The target, a DUF6924 domain-containing protein: MEDTTPFVRTDFSDSSKWKALLEEVSTENEMGFRAFVEPISDSRFDSADPVDVAHEYADAVVVFVVDVHTIQTGEVLCLNGEAPTEQIRAKAKDLWVVENNLSIGNLLFDELVEQVGEDGVLQSLEL

The starting nanobody: QVQLVESGGGSVQAGGSLRLSCAASGVTDSIKFMGWFRQAPGKQREFVAAISRDGGSTYYADSVKGRFTITRDNAKNTMYLQMDSLKPEDTAVYYCNAFTKVSGERPDAYWGQGTQVTVSS

Predicted structure:
Amino acid sequence: MEDTTPFVRTDFSDSSKWKALLEEVSTENEMGFRAFVEPISDSRFDSADPVDVAHEYADAVVVFVVDVHTIQTGEVLCLNGEAPTEQIRAKAKDLWVVENNLSIGNLLFDELVEQVGEDGVLQSLEL
Amino acid sequence: QVQLVESGGGSVQAGGSLRLSCAASGVTDSIKFMGWFRQAPGKQREFVAAISRDGGSTYYADSVKGRFTITRDNAKNTMYLQMDSLKPEDTAVYYCNAFTKVSGERPDAYWGQGTQVTVSS
């Protein structure tokens, strides 16, 4: 695959928040890091089951889903591409941690799972 | 390219202390983060601690908070992990890790070869 990770919209209720989230994850932070994503805003995915979405991108190490929860909280769903029922949430500001580490092979998805809090959200680390 | 060399591992009794070092060489100006991971036999590699180059920010796994201290010496391009109050469950191979920044690209990650820490009861 090319150097981008699928960033798939499944909630179409708020285009402004979708665009703001995409801009946030794609913009370098103060340390110069960002997620490298391919935005996918295809209405066939409206309200789709995220596991079904991940199966459409079987070659991806991780698939990101922007669903209604993401619109309400800013927490992006991250699905293990090899085992899409294994999932974590990450705040938009921390998505680069997930995307970079997995895409470059520095960490495994299971190793990121060890860094989530009790709420299933990746603890905000400045890694 | 960056090379990382760990040192300071060894054997110690529970309650003891060790200090690990990770010396970086090569294109070290590009390093933005350095950290430690560890792996015990038959277990997954786990995060221990990390330190940012620019801000002095430090991060610790819950299992080591209050016992381990990560520091850096930018003049020597060396990161240290002071491990106090060691427990048998701290026994593992400890790996140094670094993240580098390349403009417009994902960072590169580098790993050392590891240093054995053994804590006997």
């Amino acid at each position: 695959m090319e150097d981008t990770t699928p960033f798939v919209r499944t909630d179409f209720s708020d285009s402004s928040k979708w665009k703001a989230l995409l801009e946030e994850v794609s913009t370098e932070n103060e340390m110069g890091f960002r997620a490298f994503v391919e935005p996918i805003s295809d209405s066939r995915f409206d309200s789709a089951d995220p596991v079904d979405v991940a199966h459409e991108y079987a070659d991806a190490v991780v698939v990101f889903v922007v669903d209604v929860h993401t619109i309400q909280t800013g927490e992006v769903l991250c699905l293990n591409g090899e085992a899409p029922t294994e999932q974590i949430r990450a705040k938009a500001k921390d998505l680069w941690v997930v995307e970079n580490n997995l895409s470059i092979g520095n960490l495994l998805f299971d190793e990121l799972v060890e860094q989530v809090g009790e709420d299933g959200v990746l603890q905000s680390l400045e890694l | 390219q960056v090379q990382l060399v760990e040192s300071g591992g060894g054997s110690v009794q529970a309650g003891g202390s060790l200090r690990l070092s990770c010396a970086a060489s090569g294109v070290t100006d590009s390093i933005k983060f350095m950290g430690w991971f560890r792996q015990a036999p038959g277990k997954q590699r786990e995060f221990v601690a990390a330190i940012s180059r620019d801000g002095g920010s430090t991060y610790y796994a819950d299992s080591v908070k209050g016992r381990f201290t990560i520091t850096r010496d930018n003049a020597k391009n060396t990161m240290y992990l002071q491990m106090d109050s060691l427990k048998p469950e701290d026994t593992a191979v400890y790996y140094c890790n670094a993240f580098t920044k390349v403009s417009g690209e994902r960072p590169d990650a580098y790993w050392g070869q590891g240093t054995q820490v053994t804590v006997s009861s």

The site includes a target helix bearing Trp96, Glu99 and Ile104, the adjoining Asn106 and Leu107, and loops containing Met31, Phe33 and Leu125. Every structure and outcome here comes from prediction, not measurement. Both chains are numbered sequentially, without antibody numbering. Mutations are always in the binder, and each mutant is compared with the parent sequence, the best design so far.

Q: Evaluate p.Phe99Leu: is the predicted binder better, worse, or equivalent?

A: Better, and the mutation is kept. In CDR3, Phe99 rests against target Trp96, Asn101, Ile104 and Asn106, whereas leucine only grazes the two asparagines. A smaller side chain may fit this partly polar spot more comfortably, but the contacts alone do not explain the gain.

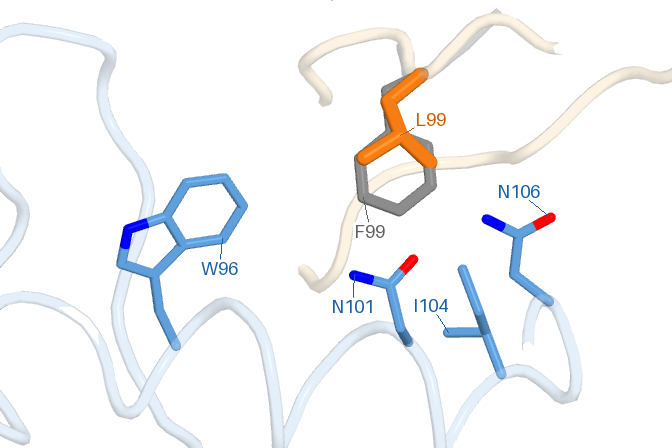
The p.Phe99Leu site, with the old side chain gray, the new one orange, and target Trp96, Asn101, Ile104 and Asn106 blue. Dashes in these pictures mark polar contacts in a single prediction; a bond that most other predictions lack is treated as absent in the text.

Q: Does p.Lys101Arg with p.Arg106Asn improve predicted binding?

A: No, it is far worse. In the parent's CDR3, Lys101 hydrogen-bonds to the backbone of target Gly32. Arg106 forms a salt bridge with target Glu99, hydrogen-bonds to the Asp3 backbone, and lies against Phe36, Asn100, Ser103 and Ile104. The mutant cannot be placed reliably on the target, and this pairing does not separate the two effects.

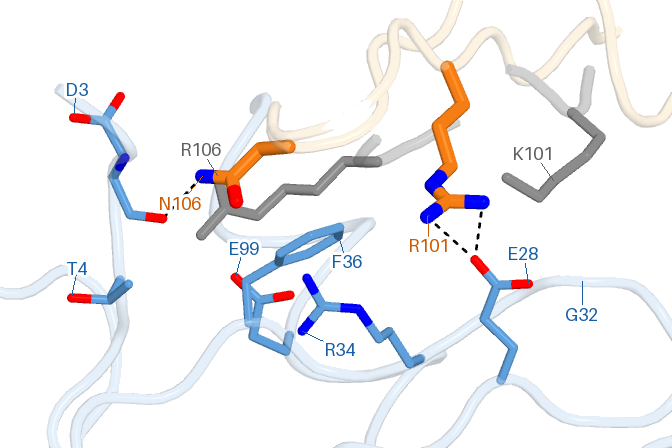
The p.Lys101Arg and p.Arg106Asn sites, with target Asp3, Glu28, Gly32, Phe36 and Glu99.

Q: Is modelled binding preserved, improved, or reduced following p.Ser57Ile and p.Gly104Ser?

A: Preserved, so the parent sequence stays. In CDR2, isoleucine reaches target Leu127, where serine has no stable partner. In CDR3, position 104 trades a backbone hydrogen bond to target Glu28 for glancing contacts with Glu28, Arg34 and Phe36. The changes may cancel, or neither may matter much.

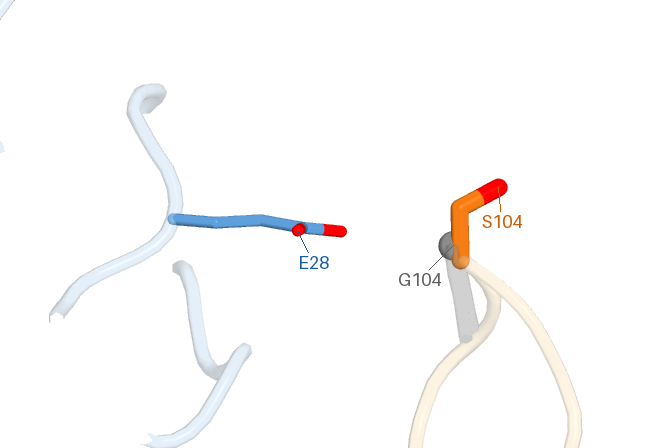
The p.Gly104Ser site, with target Glu28.

Q: Is p.Thr58Asn worth synthesizing if the goal is tighter binding?

A: Probably not; predicted binding looks unchanged. Neither residue at this CDR2 position makes a lasting contact with the target, which plausibly explains the indifference. Threonine stays.

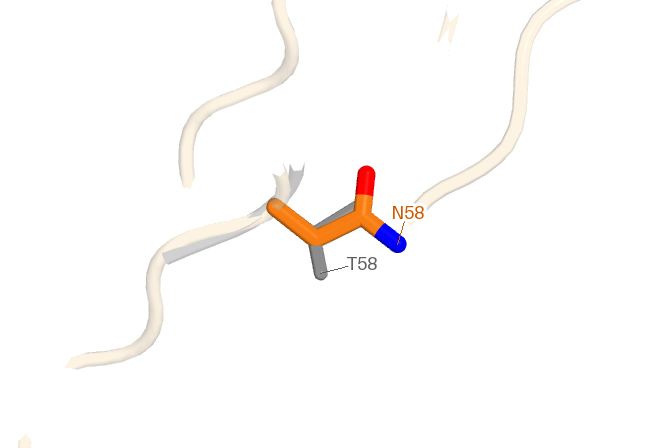
The p.Thr58Asn site, with the old binder laid onto the new pose and no target residue near enough to draw.

Q: Would one anticipate weaker binding from p.Phe33Leu with p.Arg106Ser?

A: Yes, far weaker binding is predicted, with no dependable pose. The binder's Phe33, in CDR1, sits against target Met31, Phe33, Trp96 and Leu125. Leucine keeps that position hydrophobic, while serine at 106 lacks the length and charge that pair arginine with target Glu99. This mutant alone cannot assign the blame.

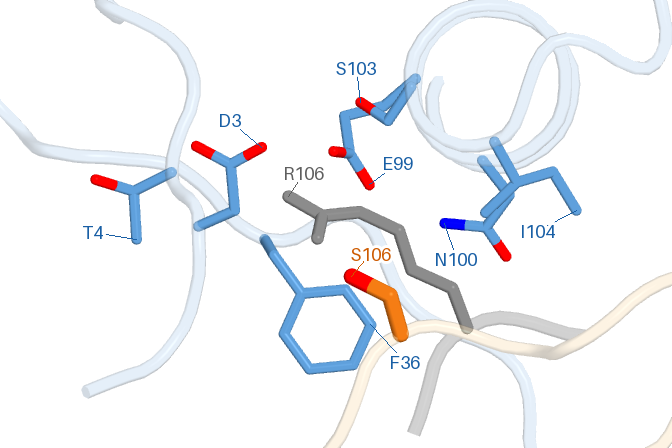
The p.Arg106Ser site, with target Asp3, Phe36, Glu99 and Ile104.

Q: Is p.Lys32Trp with p.Pro107Val neutral for predicted binding?

A: No, it is severely detrimental. Binder Lys32 in CDR1 and Pro107 in CDR3 both lean on target Phe33, and the proline also meets Asn100. The mutant has no trustworthy placement. Either tryptophan's bulk or the loss of proline's rigid ring could be responsible.

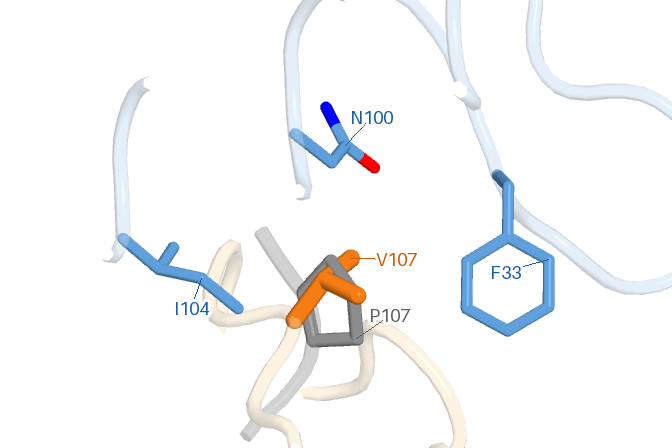
The p.Pro107Val site, with the mutant laid onto the parent's pose beside target Phe33, Asn100 and Ile104.

Q: Evaluate p.Lys32Glu with p.Tyr59Leu: better, worse, or equivalent in prediction?

A: Better, and both join the parent sequence. Position 32 reverses its charge yet still touches target Phe33. In CDR2, Leu59 gives up tyrosine's hydrogen bonds to target Gln123 and the Gln115 backbone, but stays against Gln123 and Leu125.

Elsewhere, binder Thr58 gains a backbone-to-backbone hydrogen bond with target Glu126, binder Ser57 meets target Leu125, and binder Gln44 meets target Glu111. Binder Lys101 loses its bond to target Gly32. CDR2 may be settling closer to the target's tail, though neither mutation can be credited alone.

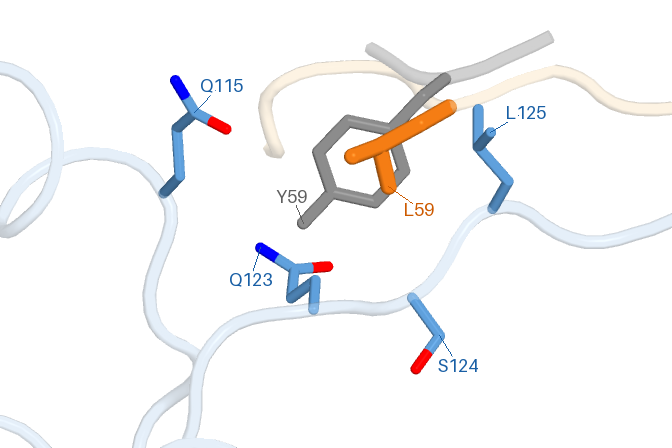
The p.Tyr59Leu site, with target Gln115, Gln123, Ser124 and Leu125.

Q: Does p.Gly56Phe with p.Arg106Asp raise predicted binding?

A: No, it falls sharply, and no convincing complex emerges. Gly56 in CDR2 merely brushes target Glu126 and Leu127, while Arg106 in this parent forms salt bridges with both target Asp3 and Glu99. Aspartate would probably be repelled there, although the added phenylalanine may also contribute.

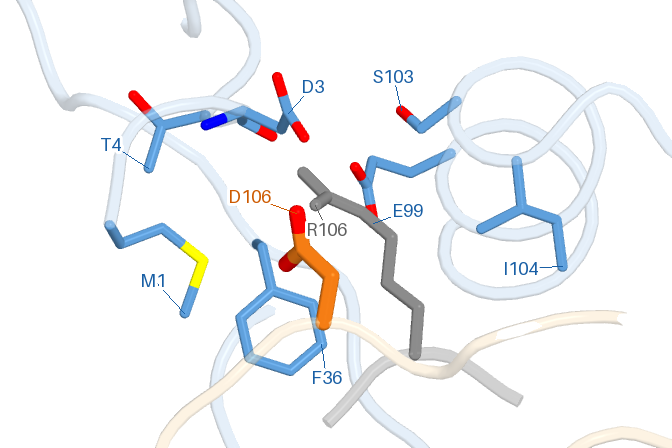
The p.Arg106Asp site, with target Asp3, Phe36, Glu99 and Ile104.

Q: Is computed binding preserved, improved, or reduced following p.Arg106Tyr?

A: Reduced. Tyrosine covers much the same target surface, also reaches Met1, and hydrogen-bonds to Glu99, Ser103 and the Asp3 backbone, but it cannot form salt bridges. CDR3 gains hydrogen bonds to target Glu28, while the framework loses some packing against target Leu107 and Glu111. A large neutral side chain seems to replace arginine only in part.

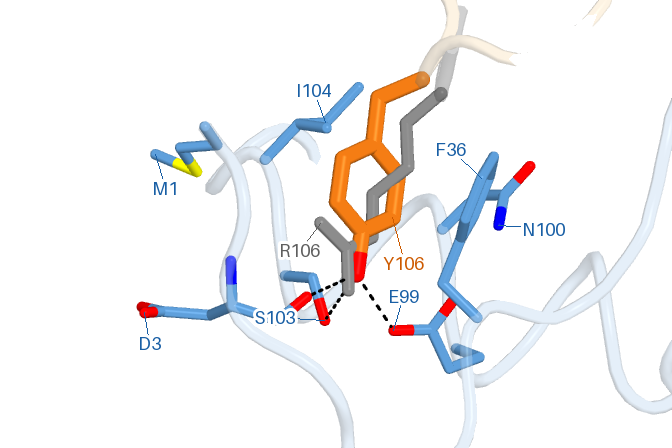
The p.Arg106Tyr site, with target Met1, Asp3, Phe36, Glu99 and Ser103.

Q: Is p.Arg106Asn alone worth making for tighter binding?

A: No, it is predicted to bind far worse, without a reliable pose. Replacing this one residue is therefore enough for a large loss. Short, neutral asparagine presumably sacrifices both the charge pairing and the broad packing that tyrosine retains.

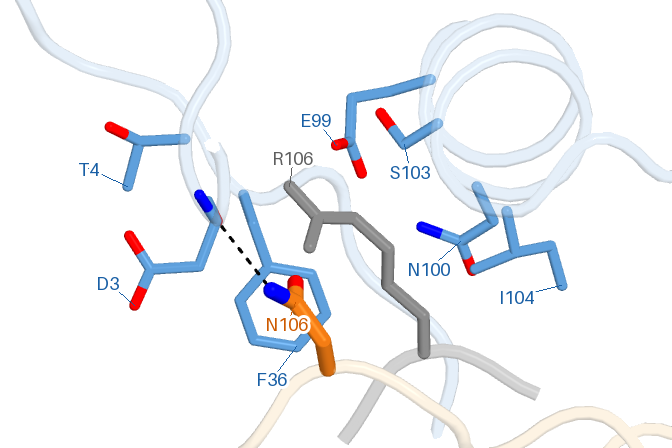
The p.Arg106Asn site, with target Asp3, Phe36, Glu99 and Asn100.

Q: Would one expect p.Ala109Glu to bind less well than the parent sequence?

A: Yes, weaker binding is expected. Ala109 in CDR3 sits against target Asn106. Glutamate keeps that contact and adds Ile104, but binder Gln44 loses its packing with target Asp110, as does binder Trp111 with target Leu107. A longer, charged side chain may nudge the neighboring framework out of place.

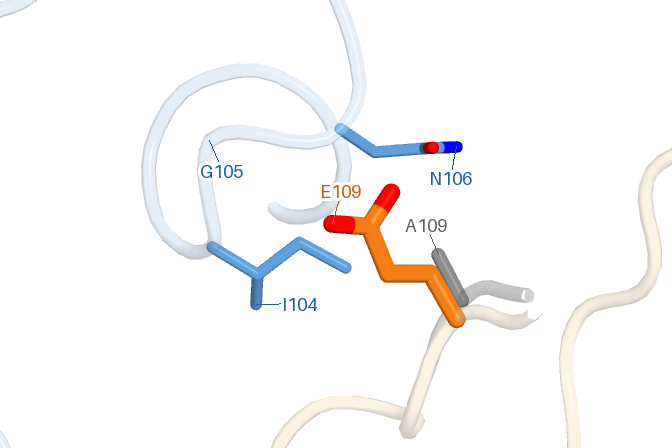
The p.Ala109Glu site, with target Ile104, Gly105 and Asn106.

Q: Is p.Pro107Lys neutral as far as modelled binding goes?

A: No, it is strongly detrimental. Proline fits against target Phe33 and Asn100, whereas the lysine mutant cannot be positioned with confidence. Proline restricts the backbone, so it may also hold neighboring Arg106 in place.

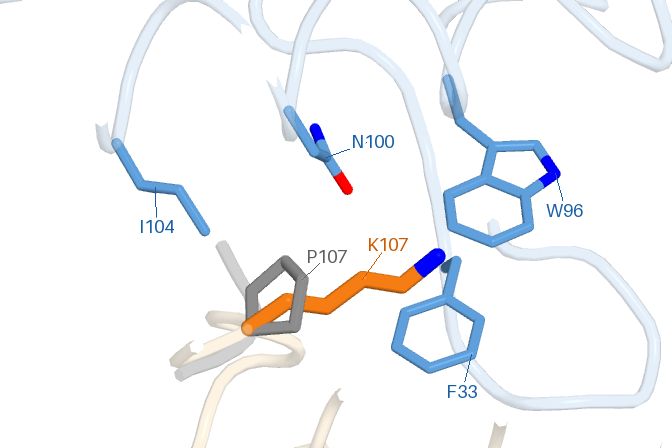
The p.Pro107Lys site, with the mutant laid onto the parent's pose beside target Phe33, Trp96, Asn100 and Ile104.

Q: Evaluate p.Gly56Tyr with p.Ser57Gly: is predicted binding better, worse, or equivalent?

A: Equivalent, and neither is kept. Despite its size, Tyr56 only skims target Glu126 and Leu127, as glycine does. Position 57 loosens its contact with target Leu125, and binder Gln44 no longer rests on target Glu111. These CDR2 side chains appear to contribute little.

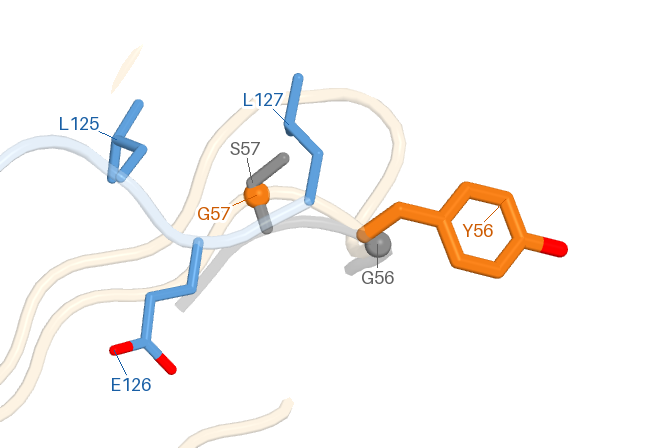
The p.Gly56Tyr and p.Ser57Gly sites, with target Leu125, Glu126 and Leu127.

Q: Does p.Pro107Thr make the nanobody a better predicted binder?

A: No, a far worse one, with no credible pose. Threonine is compact and uncharged, yet it too fails to replace proline beside target Phe33 and Asn100. This suggests that the ring itself matters, beyond size or charge.

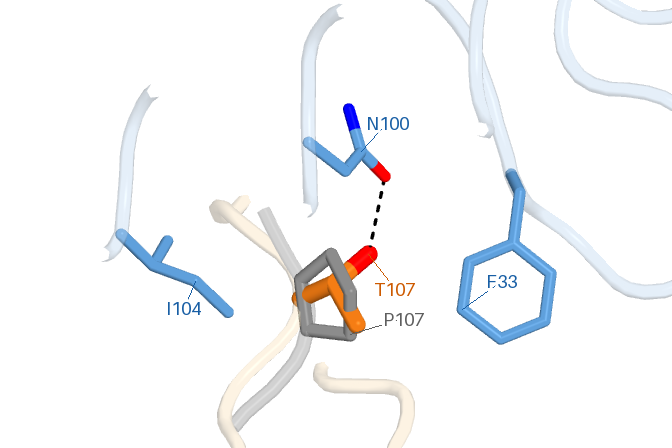
The p.Pro107Thr site, with target Phe33, Asn100 and Ile104.

Q: Is predicted binding preserved, improved, or reduced following p.Phe33Leu alone?

A: Greatly improved, and the mutation is kept. In this parent, binder Phe33 rests only on target Leu125, while leucine reaches both Met31 and Leu125. Its branched shape may suit this hydrophobic patch better. The contacts do not fully explain so large a gain, since binder Ser57 loses its packing with target Leu125 and binder Arg106 its salt bridge to target Asp3. The earlier loss alongside p.Arg106Ser probably reflects the serine, though the parent sequence differs.

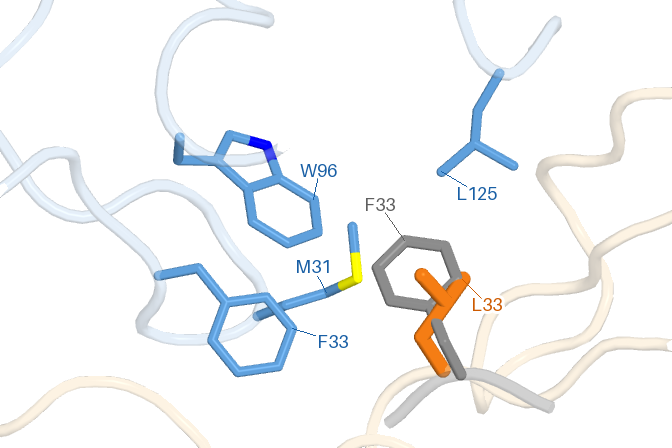
The p.Phe33Leu site, with target Met31, Phe33, Trp96 and Leu125.

The best design carries p.Lys32Glu, p.Phe33Leu, p.Tyr59Leu and p.Phe99Leu. Its interface is confidently modelled, and it is predicted to bind far better than the starting nanobody.

Its sequence: QVQLVESGGGSVQAGGSLRLSCAASGVTDSIELMGWFRQAPGKQREFVAAISRDGGSTLYADSVKGRFTITRDNAKNTMYLQMDSLKPEDTAVYYCNALTKVSGERPDAYWGQGTQVTVSS

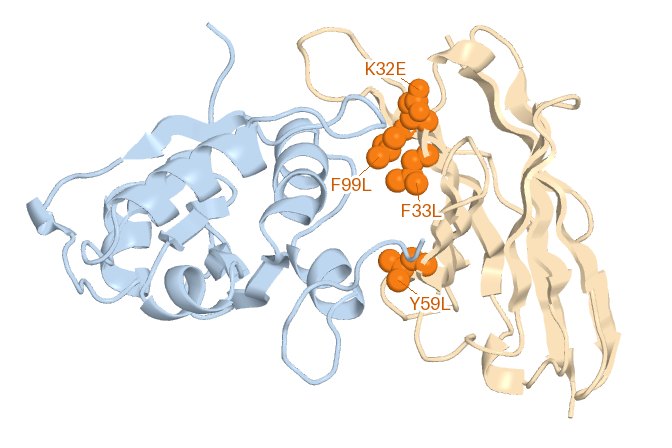
The whole final complex, with the target pale blue, the binder pale orange, and side chains that differ from the start as orange spheres.

Against this target, the predictions favor a CDR3 anchored by Arg106 and Pro107. Arginine offers a positive charge to target Glu99 and a long side chain to Phe36 and Ile104, while proline sets its ring against target Phe33 and Asn100. Around target Asn106 and Leu107, the best design keeps a small Ala109 and the framework residues Phe37, Arg45 and Trp111, although those three are untested by mutation.

The predictions also prefer leucine to phenylalanine at binder position 33, facing target Met31 and Leu125, and at 99, facing target Trp96. Binder Leu59 and Glu32 are favored as a pair, and positions 56 to 58 tolerate several substitutions without benefit. The changes to avoid are shortening or neutralizing Arg106, replacing Pro107, and putting glutamate at 109.